# Fitting a helical minibinder to an exposed helical face

An exposed helix offers a binder little shelter. Its nonpolar side chains must be covered closely, while the charged and polar groups among them need either partners or access to water. That was the problem posed by this zinc ribbon domain-containing protein from Paenibacillaceae, and the starting binder met it with two helices joined by a loop.

Target sequence: MSLIDKIKSGVSEAGQKAKIVVEVNKLRIVNVSKQSEINSLYKQIGEKVTQYVDQSVALEASLFARELEQIDMLKFEIEQNNHQINNLNDEKTCPHCKHDNAFDARVCTQCHAPFPIHDVPNIDNSNNRVELLDENNKLDKKE

Starting binder, 69 residues: DEEIIKGLDEITSYKRELISQMRKLMNDEDSEDQKRLYREEMTDFTDQFTRILREFRRLLREEEREERQ

Computed backbone of the complex, before any changes:
């Protein structure tokens, strides 16, 4: 393999890494927007609480079922996006300090605890990642 | 190589689209705390992308020099 071929291979790898960085940051922006939706739902629950107290209505969870279900769904979606981000970055979480590390790391860069030996990197199919990003770009804000 | 340069141009265009989407979300957001989070993500993304672009340009200059030898 010639030196020029090595340089071309390195340029191709950098281009692929750039695509991954863009995809990861799309998911991060979606997560910020989903957290804003959760905060809006907390606000709606608080407004309902003050109304029910003013009307002398006994508070029970069924009065907030819609908001609580939506909050749970949004939290689940954020977690799924975080798993997808880890898959795209080919990363693993330190079992000792919970710091994210490169998949091929032998020790944690944060706490220096060793990882178990891992023979083969496992990379998920990337086709689903693009579809997920498209679905998550359409977000409405609530006040 | 022309194919690699075209790939870089496409990826740079995709970066511009993502930055535009981030600005739209930030401008529609009423909460200053949420706007700050969008700015932080945009800065982090821009820093990551700039480092990749520097490495990409360095490799292309190295390729051009090797072709002259």
């Amino acid at each position: 393999m010639s030196l020029i071929d090595k340089i071309k291979s390195g340029v191709s790898e950098a281009g692929q890494k750039a695509k991954i960085v863009v995809e990861v940051n799309k998911l991060r922006i979606v997560n910020v927007s989903k957290q804003s939706e959760i905060n809006s739902l907390y606000k709606q629950i608080g407004e309902k609480v003050t109304q029910y107290v003013d009307q002398s209505v006994a508070l029970e969870a069924s009065l907030f079922a819609r908001e609580l279900e939506q909050i749970d769904m949004l939290k689940f979606e954020i977690e799924q996006n975080n798993h997808q981000i880890n898959n795209l970055n080919d990363e693993k979480t330190c079992p000792h300090c919970k710091h994210d590390n490169a998949f091929d790391a032998r020790v944690c860069t944060q706490c220096h605890a060793p990882f178990p030996i891992h023979d083969v990197p496992n990379i998920d199919n990337s086709n689903n990642r693009v579809e997920l990003l498209d679905e998550n770009n359409k977000l409405d804000k609530k006040e | 190589d022309e194919e690699i340069i075209k790939g870089l141009d496409e990826i740079t265009s995709y970066k511009r689209e993502l930055i535009s989407q981030m600005r739209k979300l930030m401008n529609d957001e009423d909460s200053e705390d949420q706007k700050r989070l969008y700015r932080e993500e945009m800065t982090d993304f821009t820093d990551q992308f700039t480092r990749i672009l520097r490495e990409f340009r360095r490799l292309l200059r190295e390729e051009e020099r090797e072709e002259r030898q």

All structures and changes in binding were computed, and none was checked by experiment. Each variant was compared with the parent, the best design up to that point. Residues belong to the binder unless marked as the target's.

## 1. I11F and Q21L

The model predicted impaired binding for I11F with Q21L, so the parent stayed. In the first helix, I11 had rested against target G15, A18 and K19, while Q21 had no steady partner. The variant could not be placed reliably, leaving the cause open.

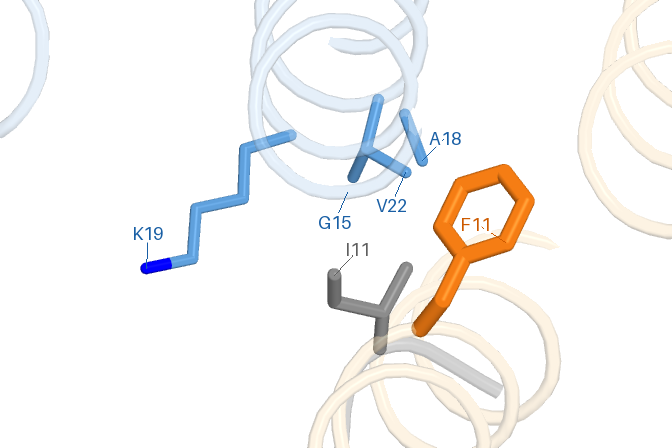
I11F overlaid on the parent's pose near target G15, A18, K19 and V22, with the old side chain gray, the new one orange and the target blue. In every panel, a dashed line is a polar contact in that particular model; the text follows the consensus of the predictions, so the two can differ.

## 2. Y38I and E62L

The modelled interface after Y38I and E62L was plausibly less stable, and the pair was dropped. In the second helix, Y38 had covered target V32, and E62 had touched target I7. Both replacements suited nonpolar partners in principle, but no dependable structure emerged to explain the loss.

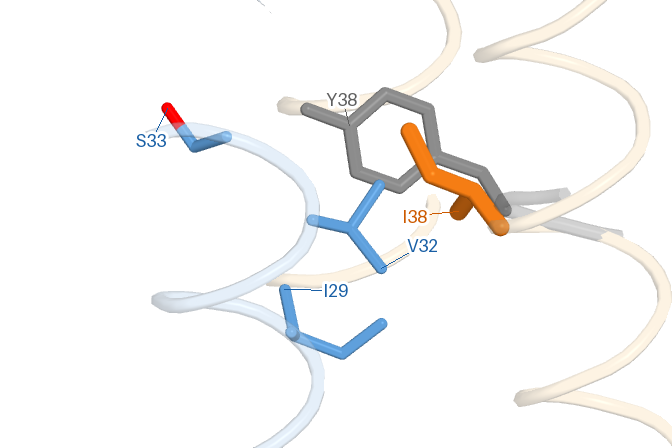
Y38I beside target I29, V32 and S33.

## 3. E29D, L37F and F56L

E29D, L37F and F56L were expected to weaken binding and were discarded. Loop residue E29 had hydrogen-bonded to target S36, L37 had grazed target V32, and F56 had covered target V11, A14 and G15. The new arrangement was uncertain, though shorter side chains at 29 and 56 may have lost reach.

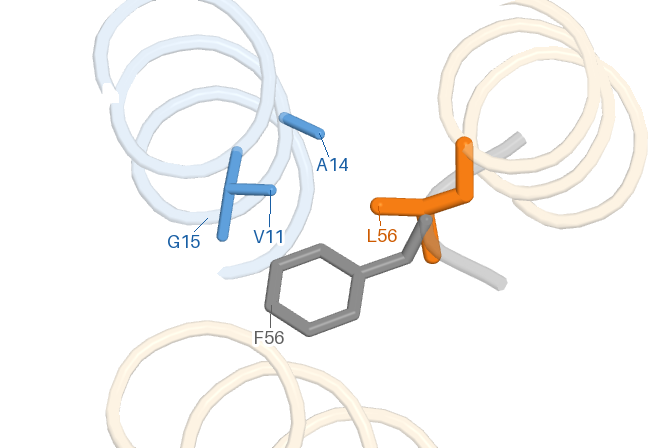
F56L beside target V11, A14 and G15.

## 4. L18V, M22Y and L25R

Predicted binding improved after L18V, M22Y and L25R, giving a new parent with a shifted pose. Position 18 moved from target N25 and K26 to target V22. Y22 kept methionine's contact with target I29 and added a hydrogen bond to target N25, while R25 lay against target I29, which leucine had only brushed.

E41 also gained a salt bridge to target R28, although some packing elsewhere was lost. Tyrosine's ability to serve both nonpolar and polar neighbours may have helped, but its contribution was not isolated.

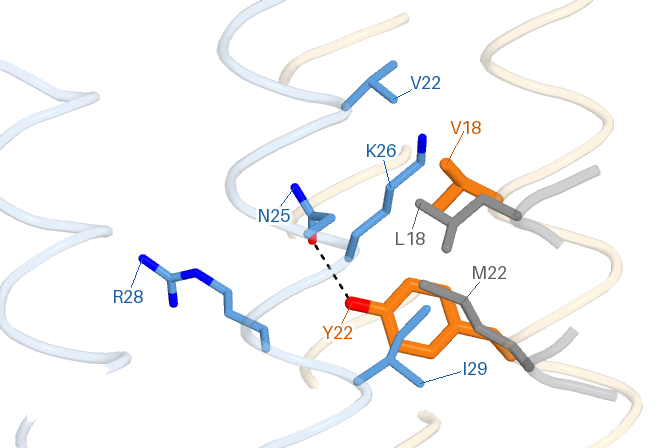
L18V and M22Y near target V22, N25, K26 and I29.

## 5. Q34E, L37F and F56Y

The computed verdict on Q34E, L37F and F56Y was greatly reduced binding, with no trustworthy pose, and the parent stood. Q34 had hydrogen-bonded to target N39 and the backbone of target V32. Glutamate cannot donate such a bond to a backbone carbonyl, and Y56 brought a hydroxyl to a nonpolar patch. Either could have hurt, as could added bulk at 37.

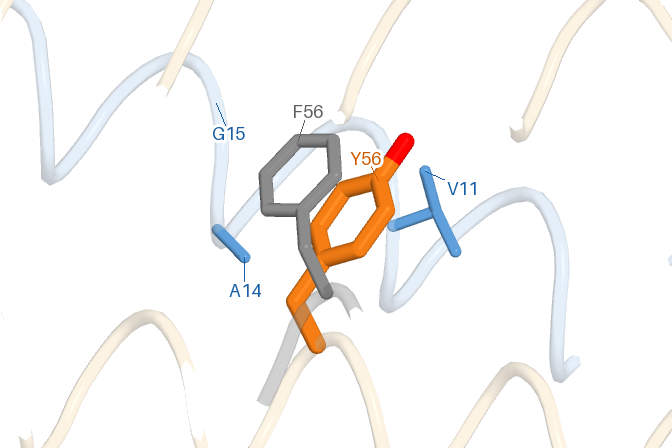
F56Y beside target V11, A14 and G15.

## 6. Y38Q, F49W and E63L

The model predicted severely impaired binding for Y38Q, F49W and E63L, which were rejected. Y38 had met target V32, F49 had covered target A18, V21 and V22, and E63 had touched target I7. No clear placement resulted, but a polar group at 38 or a larger ring at 49 may have fitted poorly.

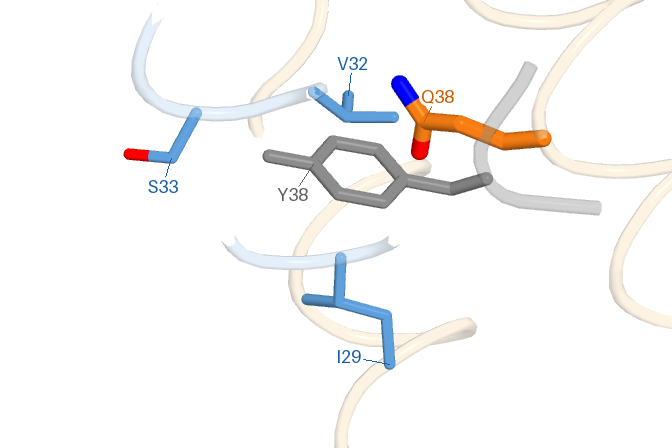
Y38Q beside target I29, V32 and S33.

## 7. Q34Y, Q48I, L59I and E66W

After Q34Y, Q48I, L59I and E66W, the modelled interface was plausibly far less stable, so none was retained. The substitutions removed the hydrogen-bonding amide at 34 and reshaped L59, which had fitted against target I7, G10 and V11. Q48 had skimmed target V21, and E66 had met target L3. Without a settled pose, blame could not be assigned.

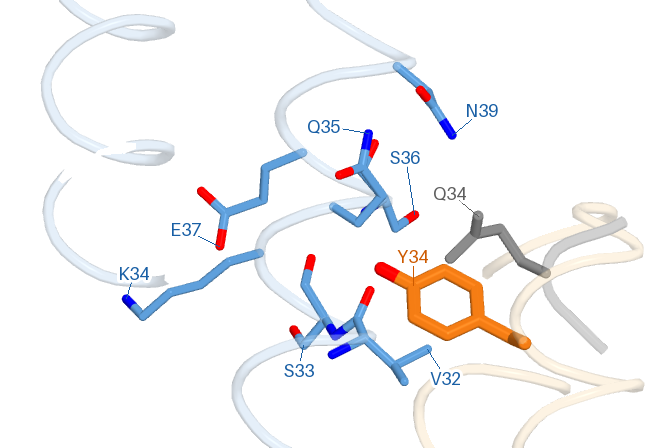
Q34Y overlaid on the parent's pose near target V32, S36 and N39.

## 8. R25I, F49K, E62Y and E63D

R25I, F49K, E62Y and E63D were expected to weaken binding sharply and were set aside. R25 had contacted target I29, while both glutamates lay by target I7. The variant's position was unresolved, but a lysine charge facing target A18, V21 and V22 was a likely liability.

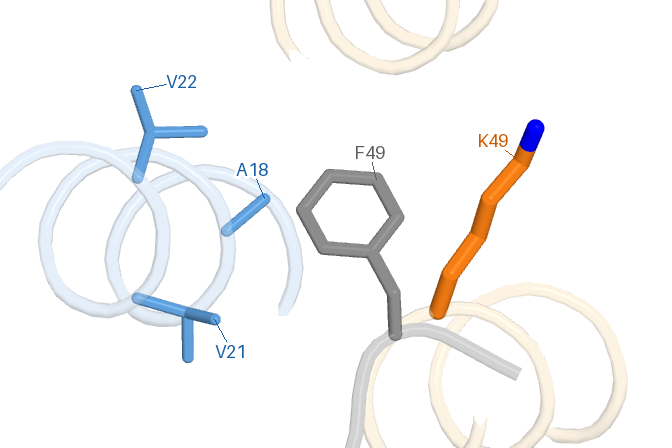
F49K overlaid on the parent's pose near target A18, V21 and V22.

## 9. Q21L and Q34N

Predicted binding improved after Q21L and Q34N, and both were carried forward. L21 settled against target I29, which glutamine had hardly reached, a natural pairing of aliphatic side chains. N34 gave up the backbone bond to target V32 but hydrogen-bonded to target S36 and N39. E17 also gained a salt bridge to target K26. Q21L had appeared in variant 1, so that loss had not ruled it out.

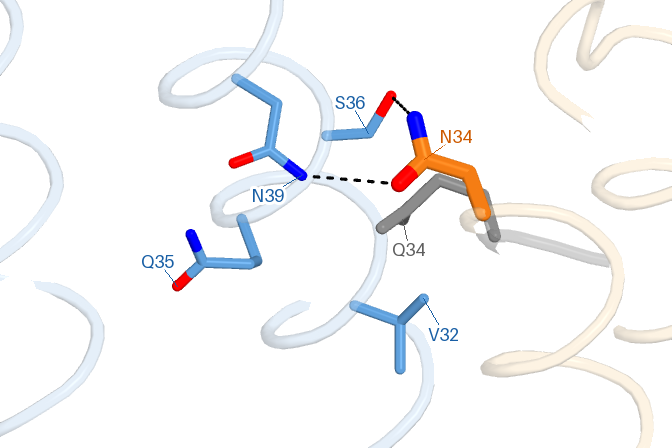
Q34N among target V32, Q35, S36 and N39.

## 10. E17Q, Y38K and F56W

The computed verdict on E17Q, Y38K and F56W was much weaker binding, and the parent remained. E17Q removed the charge paired with target K26, Y38K put a charge beside target V32, and F56W enlarged the ring over target V11, A14 and G15. Each was a possible cause, but the structure was too uncertain to separate them.

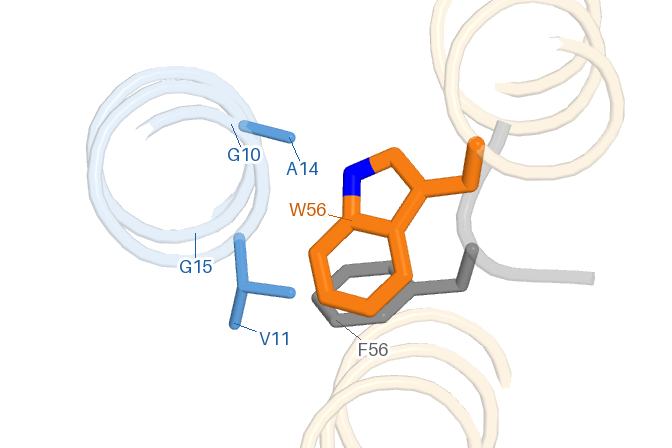
F56W near target G10, V11, A14 and G15.

## 11. G7I and Y14D

The model predicted improved binding for G7I with Y14D, and this became the parent. I7 lightly touched target V11 and G15, where glycine had made no steady contact. D14 still met target V22 but lost tyrosine's packing against target K19. These contacts hardly explained the gain. Replacing glycine may have steadied the helix, and aspartate may have complemented the nearby lysine.

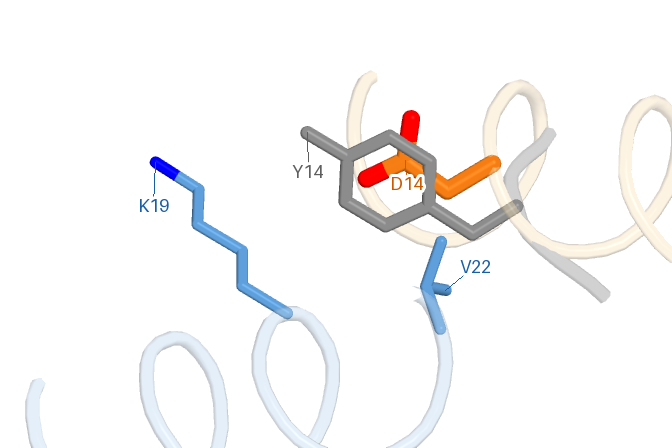
Y14D beside target K19 and V22.

## 12. Y22E, F45Y and E63D

The modelled interface after Y22E, F45Y and E63D was plausibly much less stable, and the variant was dropped. Y22E removed the ring covering target N25 and I29, F45Y added a hydroxyl near target V21 and N25, and E63D shortened a side chain touching target I7. Poorer nonpolar coverage was a possible cause, with no firm pose to confirm it.

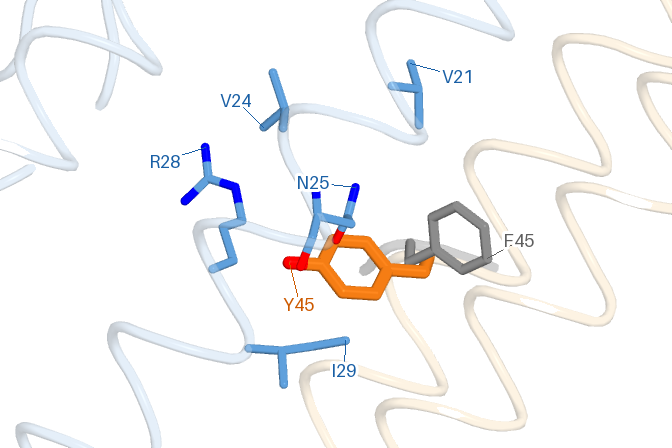
F45Y overlaid on the parent's pose near target V21, N25 and R28.

## 13. E17K, R25S and E63R

E17K, R25S and E63R were expected to weaken binding greatly and were not kept. The geometry was unreliable, but K17 may have repelled target K26, and serine offered less to target I29 than arginine's long stem. E63R reversed a charge beside target I7.

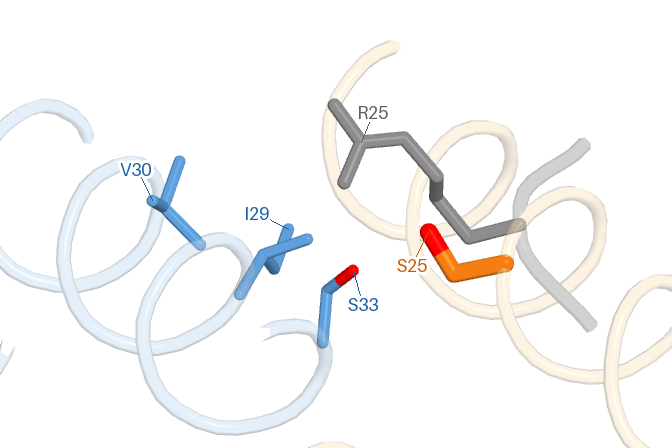
R25S near target I29, V30 and S33.

## 14. Y22L, R25T and Y38T

Predicted binding deteriorated steeply after Y22L, R25T and Y38T, leaving the parent in place. Leucine could not reproduce Y22's hydrogen bond to target N25, and all the replacements shrank side chains covering target I29 or V32. No convincing pose formed, perhaps because that stretch was left too bare.

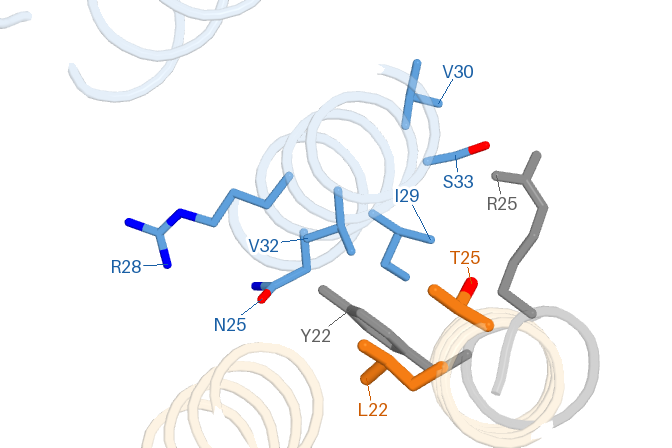
Y22L and R25T near target N25, I29 and V32.

## 15. I11F, S13G and E41H

The computed verdict on I11F, S13G and E41H was improved binding, making this the parent. F11 reached target G15 as well as A18, isoleucine's remaining partner, suggesting that a broad ring suited these small residues in this background. Position 41 moved from target V32 to R28, while position 13 still had no steady contact.

N34 and L37 now met target V32, and Y38 reached target I29. In exchange, N34 lost its bond to target N39, and I4 left target V11.

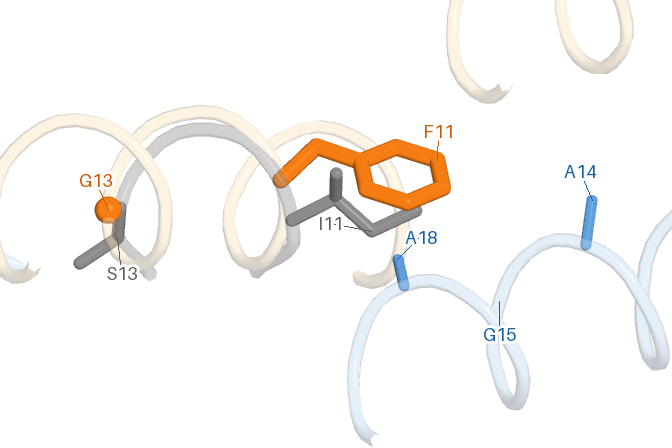
I11F and S13G near target A14, G15 and A18, with the old binder overlaid on the new pose.

## 16. R23F, S31I, N34F and R54Y

The model predicted strongly impaired binding for R23F, S31I, N34F and R54Y, and they were discarded. Neither arginine had a steady target partner, and loop residue S31 had only grazed target N39. N34F removed a hydrogen bond to target S36. That loss or the added exposed hydrophobic surface may have mattered, but the placement was doubtful.

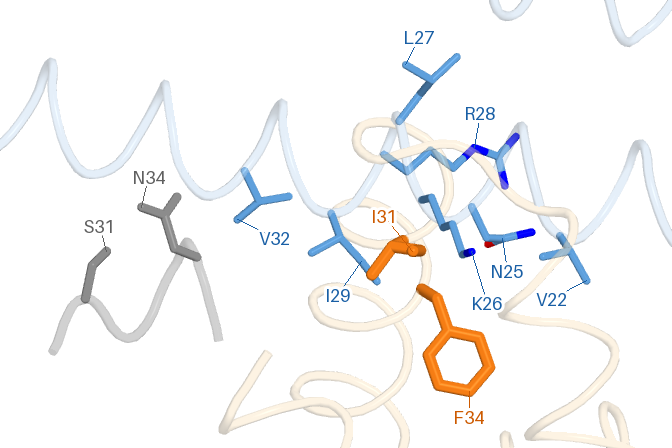
N34F and S31I overlaid on the parent's pose, with target R28, I29 and V32 among the residues drawn.

## 17. L37T, Y38I, T50R and E62L

The modelled interface after L37T, Y38I, T50R and E62L was plausibly more stable, and all were kept. T37 loosened its contact with target V32. I38 held that valine but lost tyrosine's contact with target I29 and its bond to the backbone of target S33. L62 gave target I7 a nonpolar partner, and position 50 remained without one.

The pose shifted, bringing I4 to target V11, V18 to target K26 and R25 to target V32. F11 left target G15, and salt bridges from E10 and D14 to target K19 disappeared. Y38I and E62L had lost in variant 2, so their value apparently depended on context.

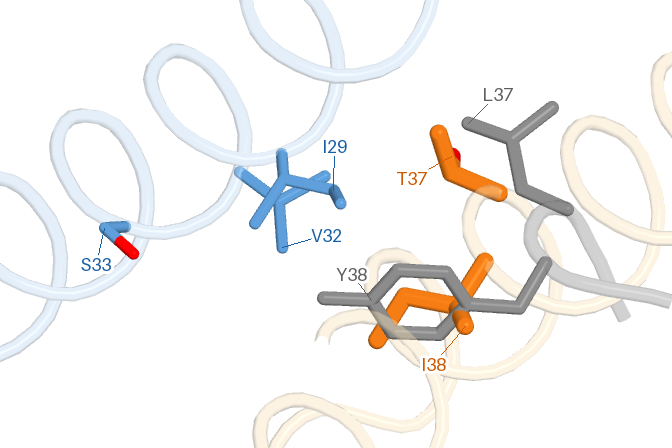
Y38I and L37T beside target I29, V32 and S33.

## What the target wants from a binder

Variant 17 was the best design, with a confidently modelled interface and far better predicted binding than the start.

Final binder: DEEIIKILDEFTGDKREVISLYRKRMNDEDSEDNKRTIREHMTDFTDQFRRILREFRRLLRLEEREERQ

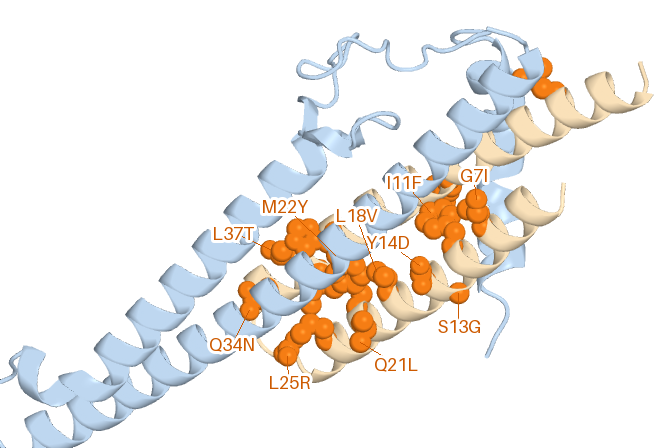
The final complex, with the target pale blue, the binder pale orange and side chains that differ from the start as orange spheres.

The predictions favored continuous nonpolar coverage along the target helix. I4, F56, L59 and L62 covered the stretch from target I7 to A14. F11, F45 and I52 covered target A18, V21 and V22, while L21, Y22, R25 and I38 covered target I29 and V32.

Polar groups were favored where they had partners: acids at 17 and 44 for target K26 and R28, and the hydroxyl of Y22 for target N25. Position 34 did best with an amide, 25 with long arginine, and 56 with phenylalanine.

The predictions argued against charge at 22, 38 or 49, loss of the acid at 17, short side chains at 25 and aromatic rings at 34. Replacements of E63 also appeared only in losing variants, for no clear reason. These warnings all came from combined substitutions and remain tentative, since I11F, Q21L, Y38I and E62L each appeared in a losing variant before joining the best design.